# Side-chain replacements in an antibody Fv against a putative pre-16S rRNA nuclease

The target was the putative pre-16S rRNA nuclease of Pelagibacter ubique.

Target sequence: MITIEDFKIKHTNKVRFIGLDLGSKRIGVSICDERQSIATPFKTINKTNTNELIDELKIIIKDNNIGGIIVGNPVNMDGSLGRSAQSVNDVASNISKSIDLPVILWDERLSTVGAFNLSSLLDVNVSKRVKTIDQNAAAFILQGAIDFLNN

Starting Fv, numbered sequentially along each chain: VH: EVQLVESGGGLVQPGGSLRLSCAASGFTFSSYYMNWVRQAPGKGLEWVGQIRNKALSYTTHYAESVKGRFTISRDDSKNSLYLQMNSLKTEDTAVYYCAREPEYILGSGSWSDWFDPWGQGTTVTVSS VL: DIVMTQTPLSLSVTPGQPASISCKSSQSLLDSDGKTYLNWVLQKPGQSPQRLIYEVSKRFSGVPDRFSGSGSGTDFTLKISRVEAEDVGVYYCMQSIQHPTFGQGTKLEIK

The predicted pose of the binder on its target:
């Protein structure tokens, strides 16, 4: 894994990135365009272990010209690594060992961003809203990272 | 019935080695993280280390006091946890417990199985 | 490492009277998942540790309702509303937001 600052120096244009939200068994995936300007929801992966996740990521990488992986890092408000962040770091490290692409952790700090404020969405289909929330979280992660990279 | 049984404790000289075992039964061992915790005579509890499950590539973590000297391993086909202790010191004298820990998956409940059960412990005495 | 500090370290209680144990952590035990990873265990004389409370206030099955936990952030309390003879032992708070660390223990005795 590398820092986002090092990646900003080393990354190349004309490839796409994916964003990962490892926040549950249902992993949200987002993707950006080759100009690295707009992140959009892509899919949800239901994993049973890290090897199955890695296998599916390899397919996505090959099919979509992916040149980097952005993983949301759910650090606590005080910057400490809680149980969630430690789990994410372990999975991201395993991805980095198995996939020959840059893997970058992106700081998800701020509870309001992580929560998506679902109170205004009570009138929608809950099952669809849950899937969309995961993919939307992954898109926010990726968008934050590519905005930083283009700054 | 969920059980953890530690074994392999004994008397050993400083600089020596011992291998502790923990036999698990009554639950799906391969799904859990496993921990070693020790208690020196007349002292409180001290976490020794952890091994994750296959989903997290059996990643291990250690207390600073044992890092580089102790190695945790597991054999899921035998429902067994191991602690290899090398370069033993007198301050390693303790009762050693194994304890299971549910896999942490974001958004899942892990509260009901946290450090339950504890084993009965096995005693390690390091002295000249 | 997260330091867990218990007070008092020893407590002598008349049967039927309440007991209270304080636990402070060196950093917040609130995780980004919204859960607070503070636990209480009891080690009765001559026995292995046994669980009492998880997530600050949730009792494990079989734990009497005279045991209650409270607190948030870094400050936590275990209360026993009416101490009974079987409650003697050493009580530990323990954080599980990272690799576990324990308080020094509070020895509860009946006087």
């Amino acid at each position: 894994m590398i820092t986002i600052e090092d990646f900003k120096i080393k990354h190349t244009n004309k490839v796409r990135f994916i964003g990962l939200d490892l926040g549950s068994k249902r992993i949200g995936v987002s993707i950006c365009d080759e100009r690295q300007s707009i992140a959009t929801p892509f899919k949800t992966i239901n994993k049973t272990n890290t090897n199955e996740l890695i296998d599916e990521l390899k397919i996505i990488i090959k099919d979509n010209n992916i040149g980097g992986i952005i993983v949301g890092n759910p650090v606590n408000m005080d910057g400490s690594l809680g149980r969630s962040a430690q789990s994410v770091n372990d999975v991201a490290s395993n991805i980095s060992k198995s996939i020959d692409l840059p893997v970058i952790l992106w700081d998800e700090r701020l509870s309001t961003v992580g929560a998506f404020n679902l109170s205004s969405l009570l009138d929608v289909n809950v099952s669809k809203r849950v899937k969309t929330i995961d993919q939307n979280a992954a898109a926010f992660i990726l968008q934050g990272a590519i905005d930083f990279l283009n700054n | 019935e969920v059980q953890l049984v530690e074994s392999g404790g004994g008397l050993v000289q400083p600089g020596g080695s011992l291998r502790l075992s923990c036999a698990a039964s009554g639950f799906t061992f391969s799904s859990y993280y496993m921990n070693w915790v020790r208690q020196a005579p007349g002292k409180g509890l001290e976490w020794v280390g952890q091994i994750r499950n296959k989903a997290l590539s059996y990643t291990t973590h250690y207390a600073e006091s044992v890092k580089g000297r102790f190695t945790i391993s597991r054999d899921d086909s035998k429902n067994s946890l191991y602690l290899q202790m090398n370069s033993l010191k007198t301050e390693d004298t303790a009762v050693y417990y194994c304890a299971r820990e549910p896999e942490y998956i974001l958004g899942s409940g892990s509260w009901s199985d946290w450090f339950d059960p504890w084993g009965q412990g096995t005693t390690v005495t390091v002295s000249s | 490492d997260i330091v867990m500090t218990q007070t008092p370290l020893s407590l002598s209680v008349t049967p039927g009277q309440p007991a209270s144990i304080s636990c402070k952590s060196s950093q917040s035990l609130l995780d980004s998942d919204g859960k607070t990873y503070l636990n209480w265990v009891l080690q009765k004389p001559g026995q292995s540790p046994q669980r009492l409370i998880y997530e600050v206030s949730k009792r494990f099955s079989g734990v009497p309702d005279r045991f209650s936990g409270s607190g948030s952030g870094t400050d936590f309390t275990l209360k026993i509303s009416r101490v009974e003879a079987e409650d003697v032992g050493v009580y530990y708070c323990m954080q599980s937001i990272q690799h576990p660390t324990f308080g020094q223990g509070t020895k509860l005795e009946i006087k």

Every structure and every effect on binding described here was predicted by computer, and none was measured.

## Design 1: heavy-chain Gln50Glu/Glu101Gly/Ser110Pro

Gln50Glu/Glu101Gly/Ser110Pro ranked lower than the starting Fv, which remained the current lead. Heavy-chain Gly101 gave up the glutamate's salt bridge to target Arg83, and Glu50 did not take it over. Heavy-chain Pro110 settled against target Arg83 and Ser84, but light-chain Tyr37 left that arginine and heavy-chain Tyr104 left target Ser87. The new packing apparently did not cover these losses.

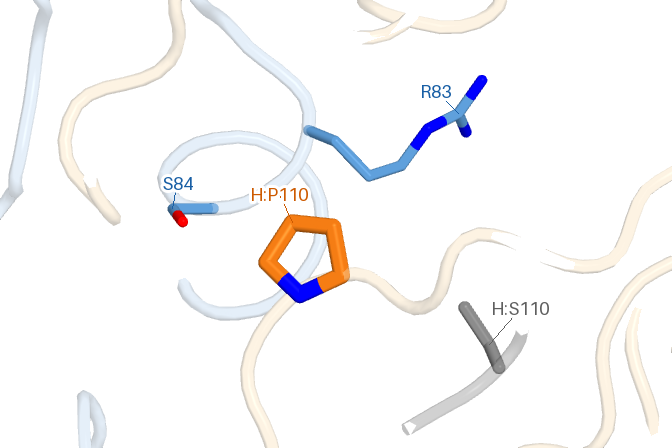
Heavy-chain Ser110Pro near target Arg83 and Ser84, with the old binder overlaid on the new pose (old side chain gray, new orange, target blue). Here and below, any dashes link polar atoms that lie close in one sampled model; the text goes by what most predictions agree on, which may be fewer bonds.

## Design 2: heavy-chain Gln50Glu/Glu101Gly/Trp114Tyr

Gln50Glu/Glu101Gly/Trp114Tyr ranked higher and became the current lead. The salt bridge from heavy-chain position 101 was again lost, but this time Glu50 formed its own with target Arg83. Heavy-chain Tyr114 packed against and hydrogen-bonded to that arginine, whereas the tryptophan had made no lasting contact. Since Design 1 shared the other two replacements, the difference lay in adding Tyr114, keeping Ser110, or both.

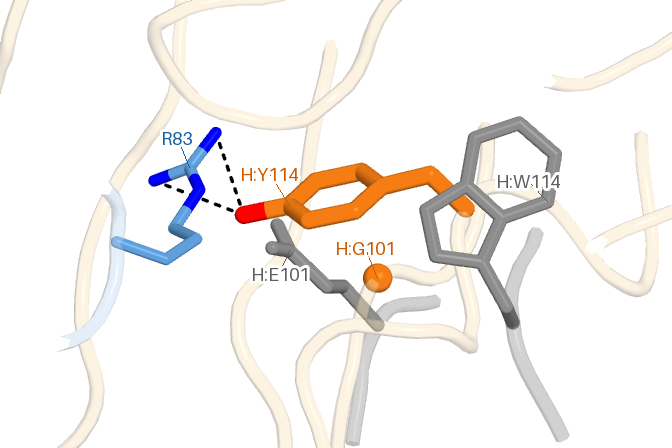
Heavy-chain Trp114Tyr and Glu101Gly beside target Arg83.

## Design 3: heavy-chain Pro102Asp/Ser110Trp/Trp111Tyr

With Pro102Asp/Ser110Trp/Trp111Tyr, the Fv ranked far lower than the current lead. Of the three original heavy-chain residues, only Trp111 had engaged the target, at Arg83 and Ser87. The new complex could not be modelled reliably, so contacts offered no explanation.

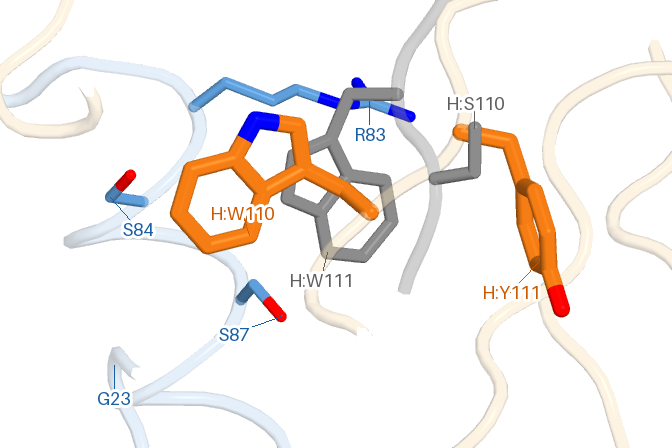
Heavy-chain Ser110Trp and Trp111Tyr near target Gly23, Arg83, Ser84 and Ser87, with the old binder overlaid on the new pose.

## Design 4: heavy-chain Ser110Tyr/Trp111Pro

Ser110Tyr/Trp111Pro ranked about level with the current lead and was not kept. Heavy-chain Pro111 lost the tryptophan's packing against target Arg83 and Ser87, while heavy-chain Tyr110 newly reached the arginine. One ring may have roughly compensated for the other, although a few contacts elsewhere also lapsed.

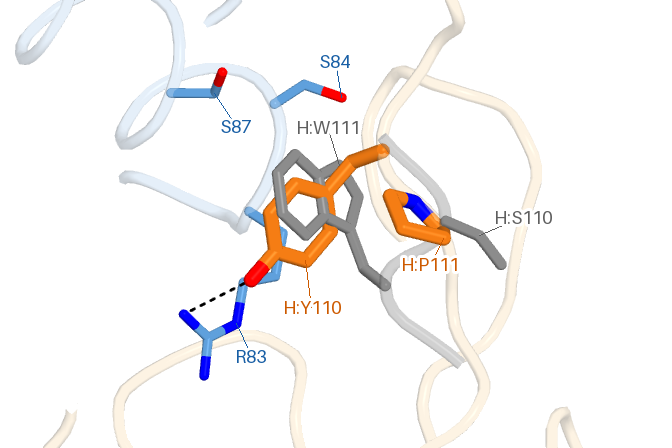
Heavy-chain Ser110Tyr and Trp111Pro with target Arg83, Ser84 and Ser87.

## Design 5: heavy-chain Ser108Glu/Tyr114Trp

The Ser108Glu/Tyr114Trp pair ranked lower. Heavy-chain Glu108 rested against target Lys25, which serine had only grazed, but formed no salt bridge. Heavy-chain Trp114 still lay against target Arg83 but lacked the tyrosine's hydrogen bond, a plausible cost that this paired change could not isolate.

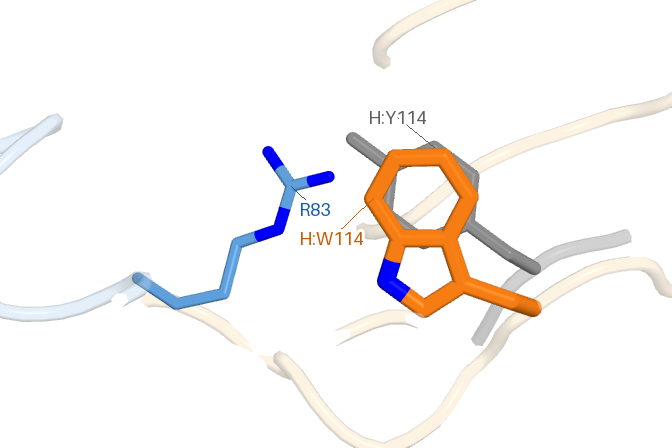
Heavy-chain Tyr114Trp beside target Arg83.

## Design 6: heavy-chain Tyr104Phe/Ser110Trp/Trp111Pro

Tyr104Phe/Ser110Trp/Trp111Pro ranked higher, replacing Design 2 as the current lead. Where serine had made no stable contact, heavy-chain Trp110 spanned target Ser24 in a loop and Ser84 and Ser87 on a helix. Heavy-chain Pro111 surrendered the old tryptophan's packing, and Phe104 lost only marginal contacts. Compared with Design 4, this suggested that a broad indole filled the site better than tyrosine, although Tyr104Phe may also have contributed.

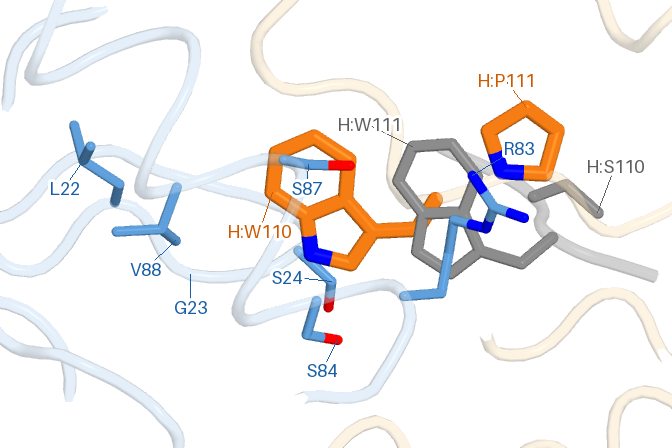
Heavy-chain Ser110Trp and Trp111Pro among target residues including Ser24, Arg83, Ser84 and Ser87.

## Design 7: heavy-chain Phe104Tyr/Trp110Tyr/Pro111Trp

The design carrying Phe104Tyr/Trp110Tyr/Pro111Trp ranked lower. Heavy-chain Tyr110 exchanged the packing across three serines for a hydrogen bond to target Lys25. Heavy-chain Trp111 regained target Arg83 and Ser87, and heavy-chain Tyr104 met target Val91. The Fv also shifted, and the backbone of heavy-chain Ala55 lost its hydrogen bond to target Thr50. Moving the indole one position along may have seated the loop less favorably.

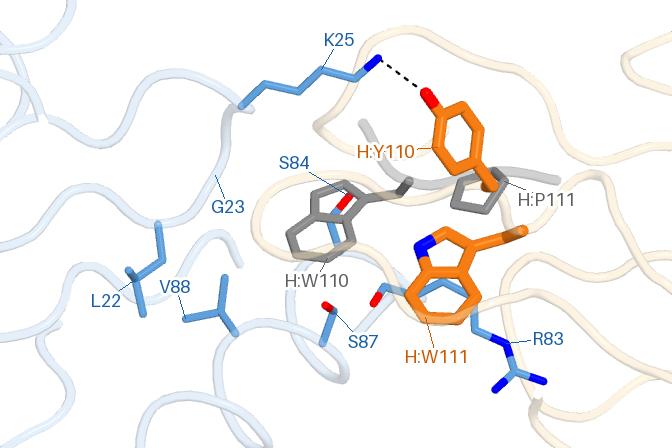
Heavy-chain Trp110Tyr and Pro111Trp among target residues including Lys25, Arg83 and Ser87.

## Design 8: heavy-chain Leu106Glu

Leu106Glu ranked far lower. Heavy-chain Leu106 had nestled against target Ile27, Thr48, Asn49 and Leu53, with a main-chain hydrogen bond to Thr48. No dependable placement emerged for the glutamate variant. The likely cause was the cost of burying a charge in a partly hydrophobic patch.

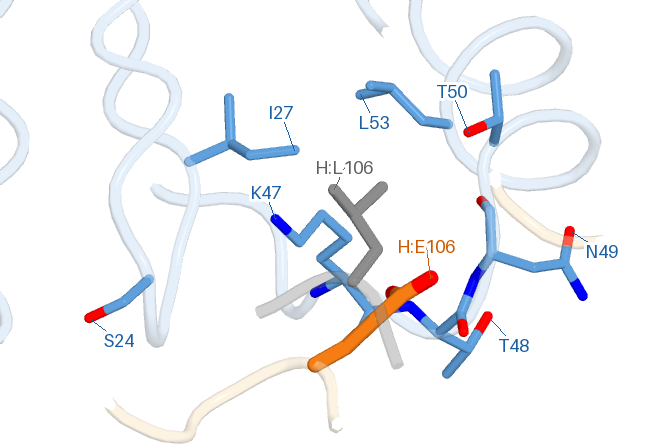
Heavy-chain Leu106Glu among target residues including Ile27, Thr48, Asn49 and Leu53.

## Design 9: heavy-chain Ser31Asp

Ser31Asp, in CDR-H1, ranked lower than the current lead. Neither serine nor aspartate held a contact with the target. New interactions appeared elsewhere, including a hydrogen bond from heavy-chain Arg52 to target Ser87, so the contacts did not explain the decline.

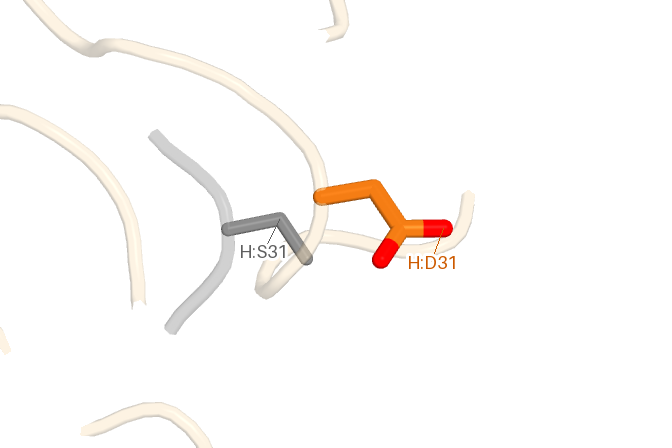
Heavy-chain Ser31Asp, with no target residue near enough to show.

## Design 10: heavy-chain Phe104Tyr/Ile105Glu/Pro111Tyr

Phe104Tyr/Ile105Glu/Pro111Tyr left the ranking essentially unchanged, and Design 6 stayed the current lead. Heavy-chain Glu105 leaned on target Thr48 as isoleucine had, suggesting more tolerance for charge than at position 106. Heavy-chain Tyr104 reached target Ser87, while heavy-chain Tyr111 found no partner. Target Arg83 gained a salt bridge from heavy-chain Asp113 but lost hydrogen bonds from heavy-chain Tyr114 and light-chain Gln98, perhaps an even trade.

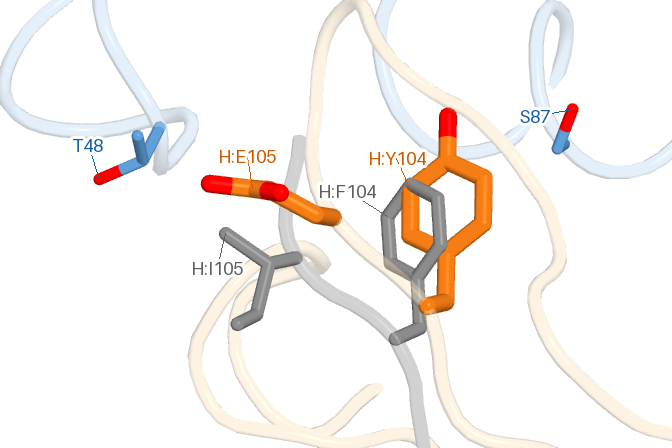
Heavy-chain Ile105Glu and Phe104Tyr with target Thr48 and Ser87.

## Design 11: heavy-chain Tyr33Phe/Pro111Tyr

With Tyr33Phe/Pro111Tyr, the Fv ranked higher and became the current lead. Neither position contacted the target consistently before or after, so the effect was probably indirect. In CDR-H2, heavy-chain Leu56 gained packing against target Ser87, and heavy-chain Ser57 and Thr59 hydrogen-bonded to target Asn51 and Asn94, respectively. Heavy-chain Arg52 also no longer sat near the like-charged target Arg83. These changes may have outweighed losses such as the hydrogen bond from heavy-chain Tyr114 to that target arginine.

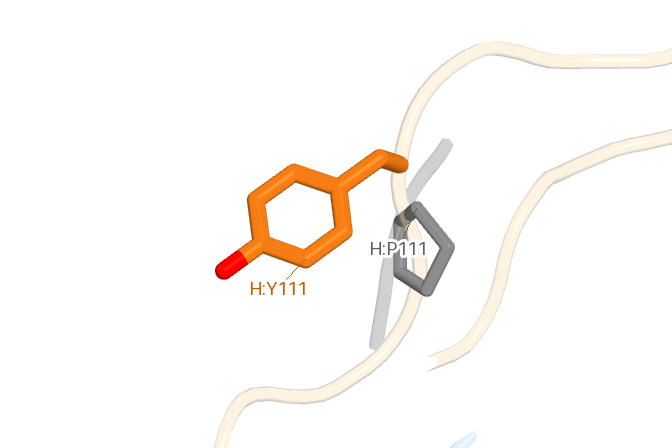
Heavy-chain Pro111Tyr, with no target residue near enough to show.

## Design 12: heavy-chain Phe33Tyr/Phe104Tyr/Ser112Pro

Phe33Tyr/Phe104Tyr/Ser112Pro ranked far lower. Heavy-chain Tyr33 only brushed target Asp90, and heavy-chain Tyr104 added packing against target Val91. Heavy-chain Pro112 lost the serine's backbone hydrogen bond to target Arg83, possibly because its ring constrained the loop. Heavy-chain Ala55 also lost its hydrogen bonds to target Thr50.

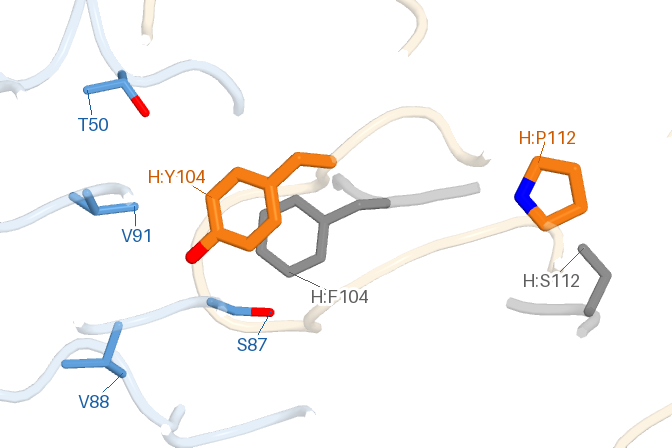
Heavy-chain Phe104Tyr and Ser112Pro with target Thr50, Ser87, Val88 and Val91.

## Design 13: heavy-chain Phe33Tyr/Phe104Tyr and light-chain His99Phe

Combined with light-chain His99Phe, heavy-chain Phe33Tyr/Phe104Tyr ranked far lower. Light-chain Phe99 lost the histidine's faint contact with target Gln86. Heavy-chain position 33 remained unengaged, and 104 stayed against target Ser87. Larger changes came in CDR-H2, where heavy-chain Leu56 and Thr59 released target Ser87, Asp90 and Asn94. New contacts from light-chain Asp31 apparently did not compensate.

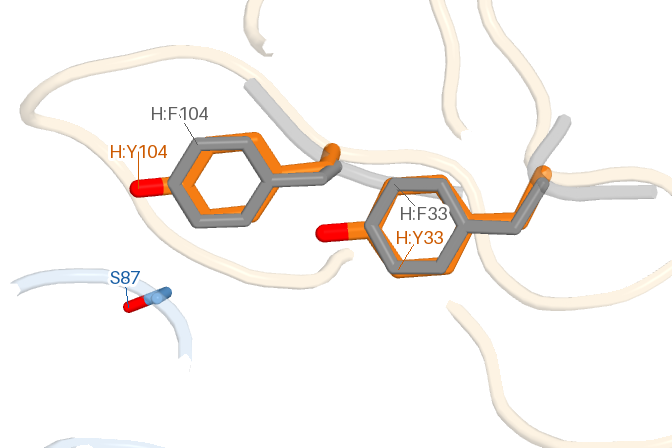
Heavy-chain Phe104Tyr and Phe33Tyr with target Ser87.

## Design 14: heavy-chain Phe33Tyr/Phe104Tyr/Gly109Ser

The Phe33Tyr/Phe104Tyr/Gly109Ser design ranked far lower than the current lead. Heavy-chain Ser109, like glycine, made no lasting contact, and both tyrosines merely skimmed target Ser87. Hydrogen bonds from heavy-chain Ser57, Thr59 and Trp110 to the target disappeared, again suggesting a disturbance beyond the replaced residues.

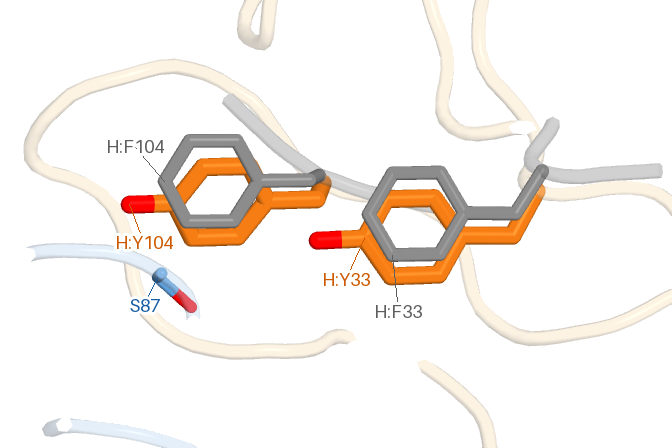
Heavy-chain Phe104Tyr and Phe33Tyr shown alongside target Ser87.

## Design 15: heavy-chain Phe33Tyr/Pro102Glu/Phe104Tyr

Phe33Tyr/Pro102Glu/Phe104Tyr ranked far lower. Heavy-chain Glu102 formed a salt bridge with target Arg83, which proline had scarcely reached, and heavy-chain Tyr104 added a hydrogen bond to target Ser87. Heavy-chain Tyr33 stayed out of contact. However, heavy-chain Ala55 and Ser57 lost interactions with target Asn49, Thr50 and Asn51, which may have mattered more than the local gains.

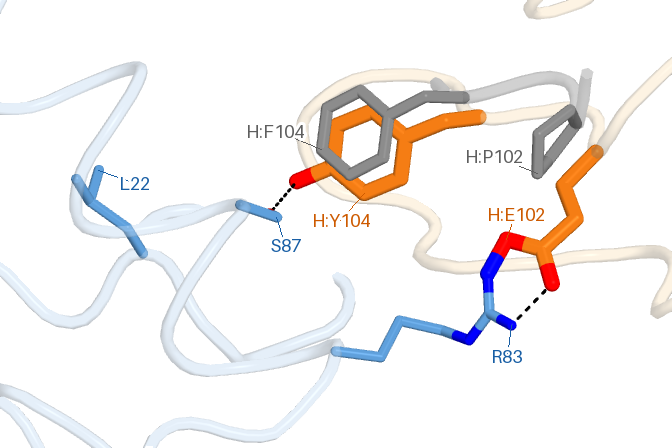
Heavy-chain Phe104Tyr and Pro102Glu with target Leu22, Arg83 and Ser87.

## Final lead: heavy-chain Tyr33Phe/Gln50Glu/Glu101Gly/Tyr104Phe/Ser110Trp/Trp111Tyr/Trp114Tyr

Design 11, built on Designs 2 and 6, was the best overall. It ranked far higher than the starting Fv, and its interface was predicted with moderate confidence.

Final sequence: VH: EVQLVESGGGLVQPGGSLRLSCAASGFTFSSYFMNWVRQAPGKGLEWVGEIRNKALSYTTHYAESVKGRFTISRDDSKNSLYLQMNSLKTEDTAVYYCARGPEFILGSGWYSDYFDPWGQGTTVTVSS VL: DIVMTQTPLSLSVTPGQPASISCKSSQSLLDSDGKTYLNWVLQKPGQSPQRLIYEVSKRFSGVPDRFSGSGSGTDFTLKISRVEAEDVGVYYCMQSIQHPTFGQGTKLEIK

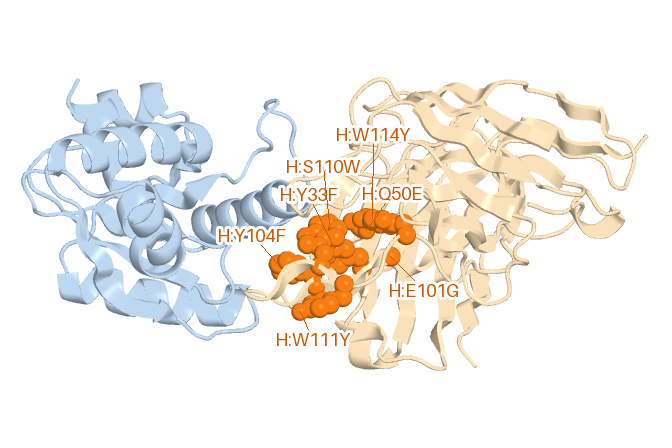
The whole final complex, with the target pale blue, the Fv pale orange and side chains that differ from the start as orange spheres.

## What the predictions favored against this target

The predictions favored two bulky anchors in heavy-chain CDR-H3: a nonpolar leucine at 106 against target Ile27, Thr48, Asn49 and Leu53, and a tryptophan at 110 against target Arg83 and Ser87. The tryptophan depended on context, since it also appeared in the far lower-ranked Design 3.

Target Arg83 was best served by an acidic partner with aromatic packing. In successive leads, the acid was heavy-chain Glu101, Glu50 and finally Asp113, and the final rings were heavy-chain Trp110 and light-chain Tyr37. Around this core, heavy-chain Arg52 paired with target Asp90, while the heavy-chain Ala55 backbone and the small polar Ser57 and Thr59 hydrogen-bonded to target Thr50, Asn51 and Asn94. Light-chain Asp31 and Ser32 held target Asn76.

The predictions disfavored acidic replacements at heavy-chain 106 and, less strongly, 31. They also favored keeping phenylalanine at heavy-chain 33 and 104 in the final lead. Every design that restored both tyrosines lost CDR-H2 contacts and ranked far lower, even with a new salt bridge, although that pair was never tested alone.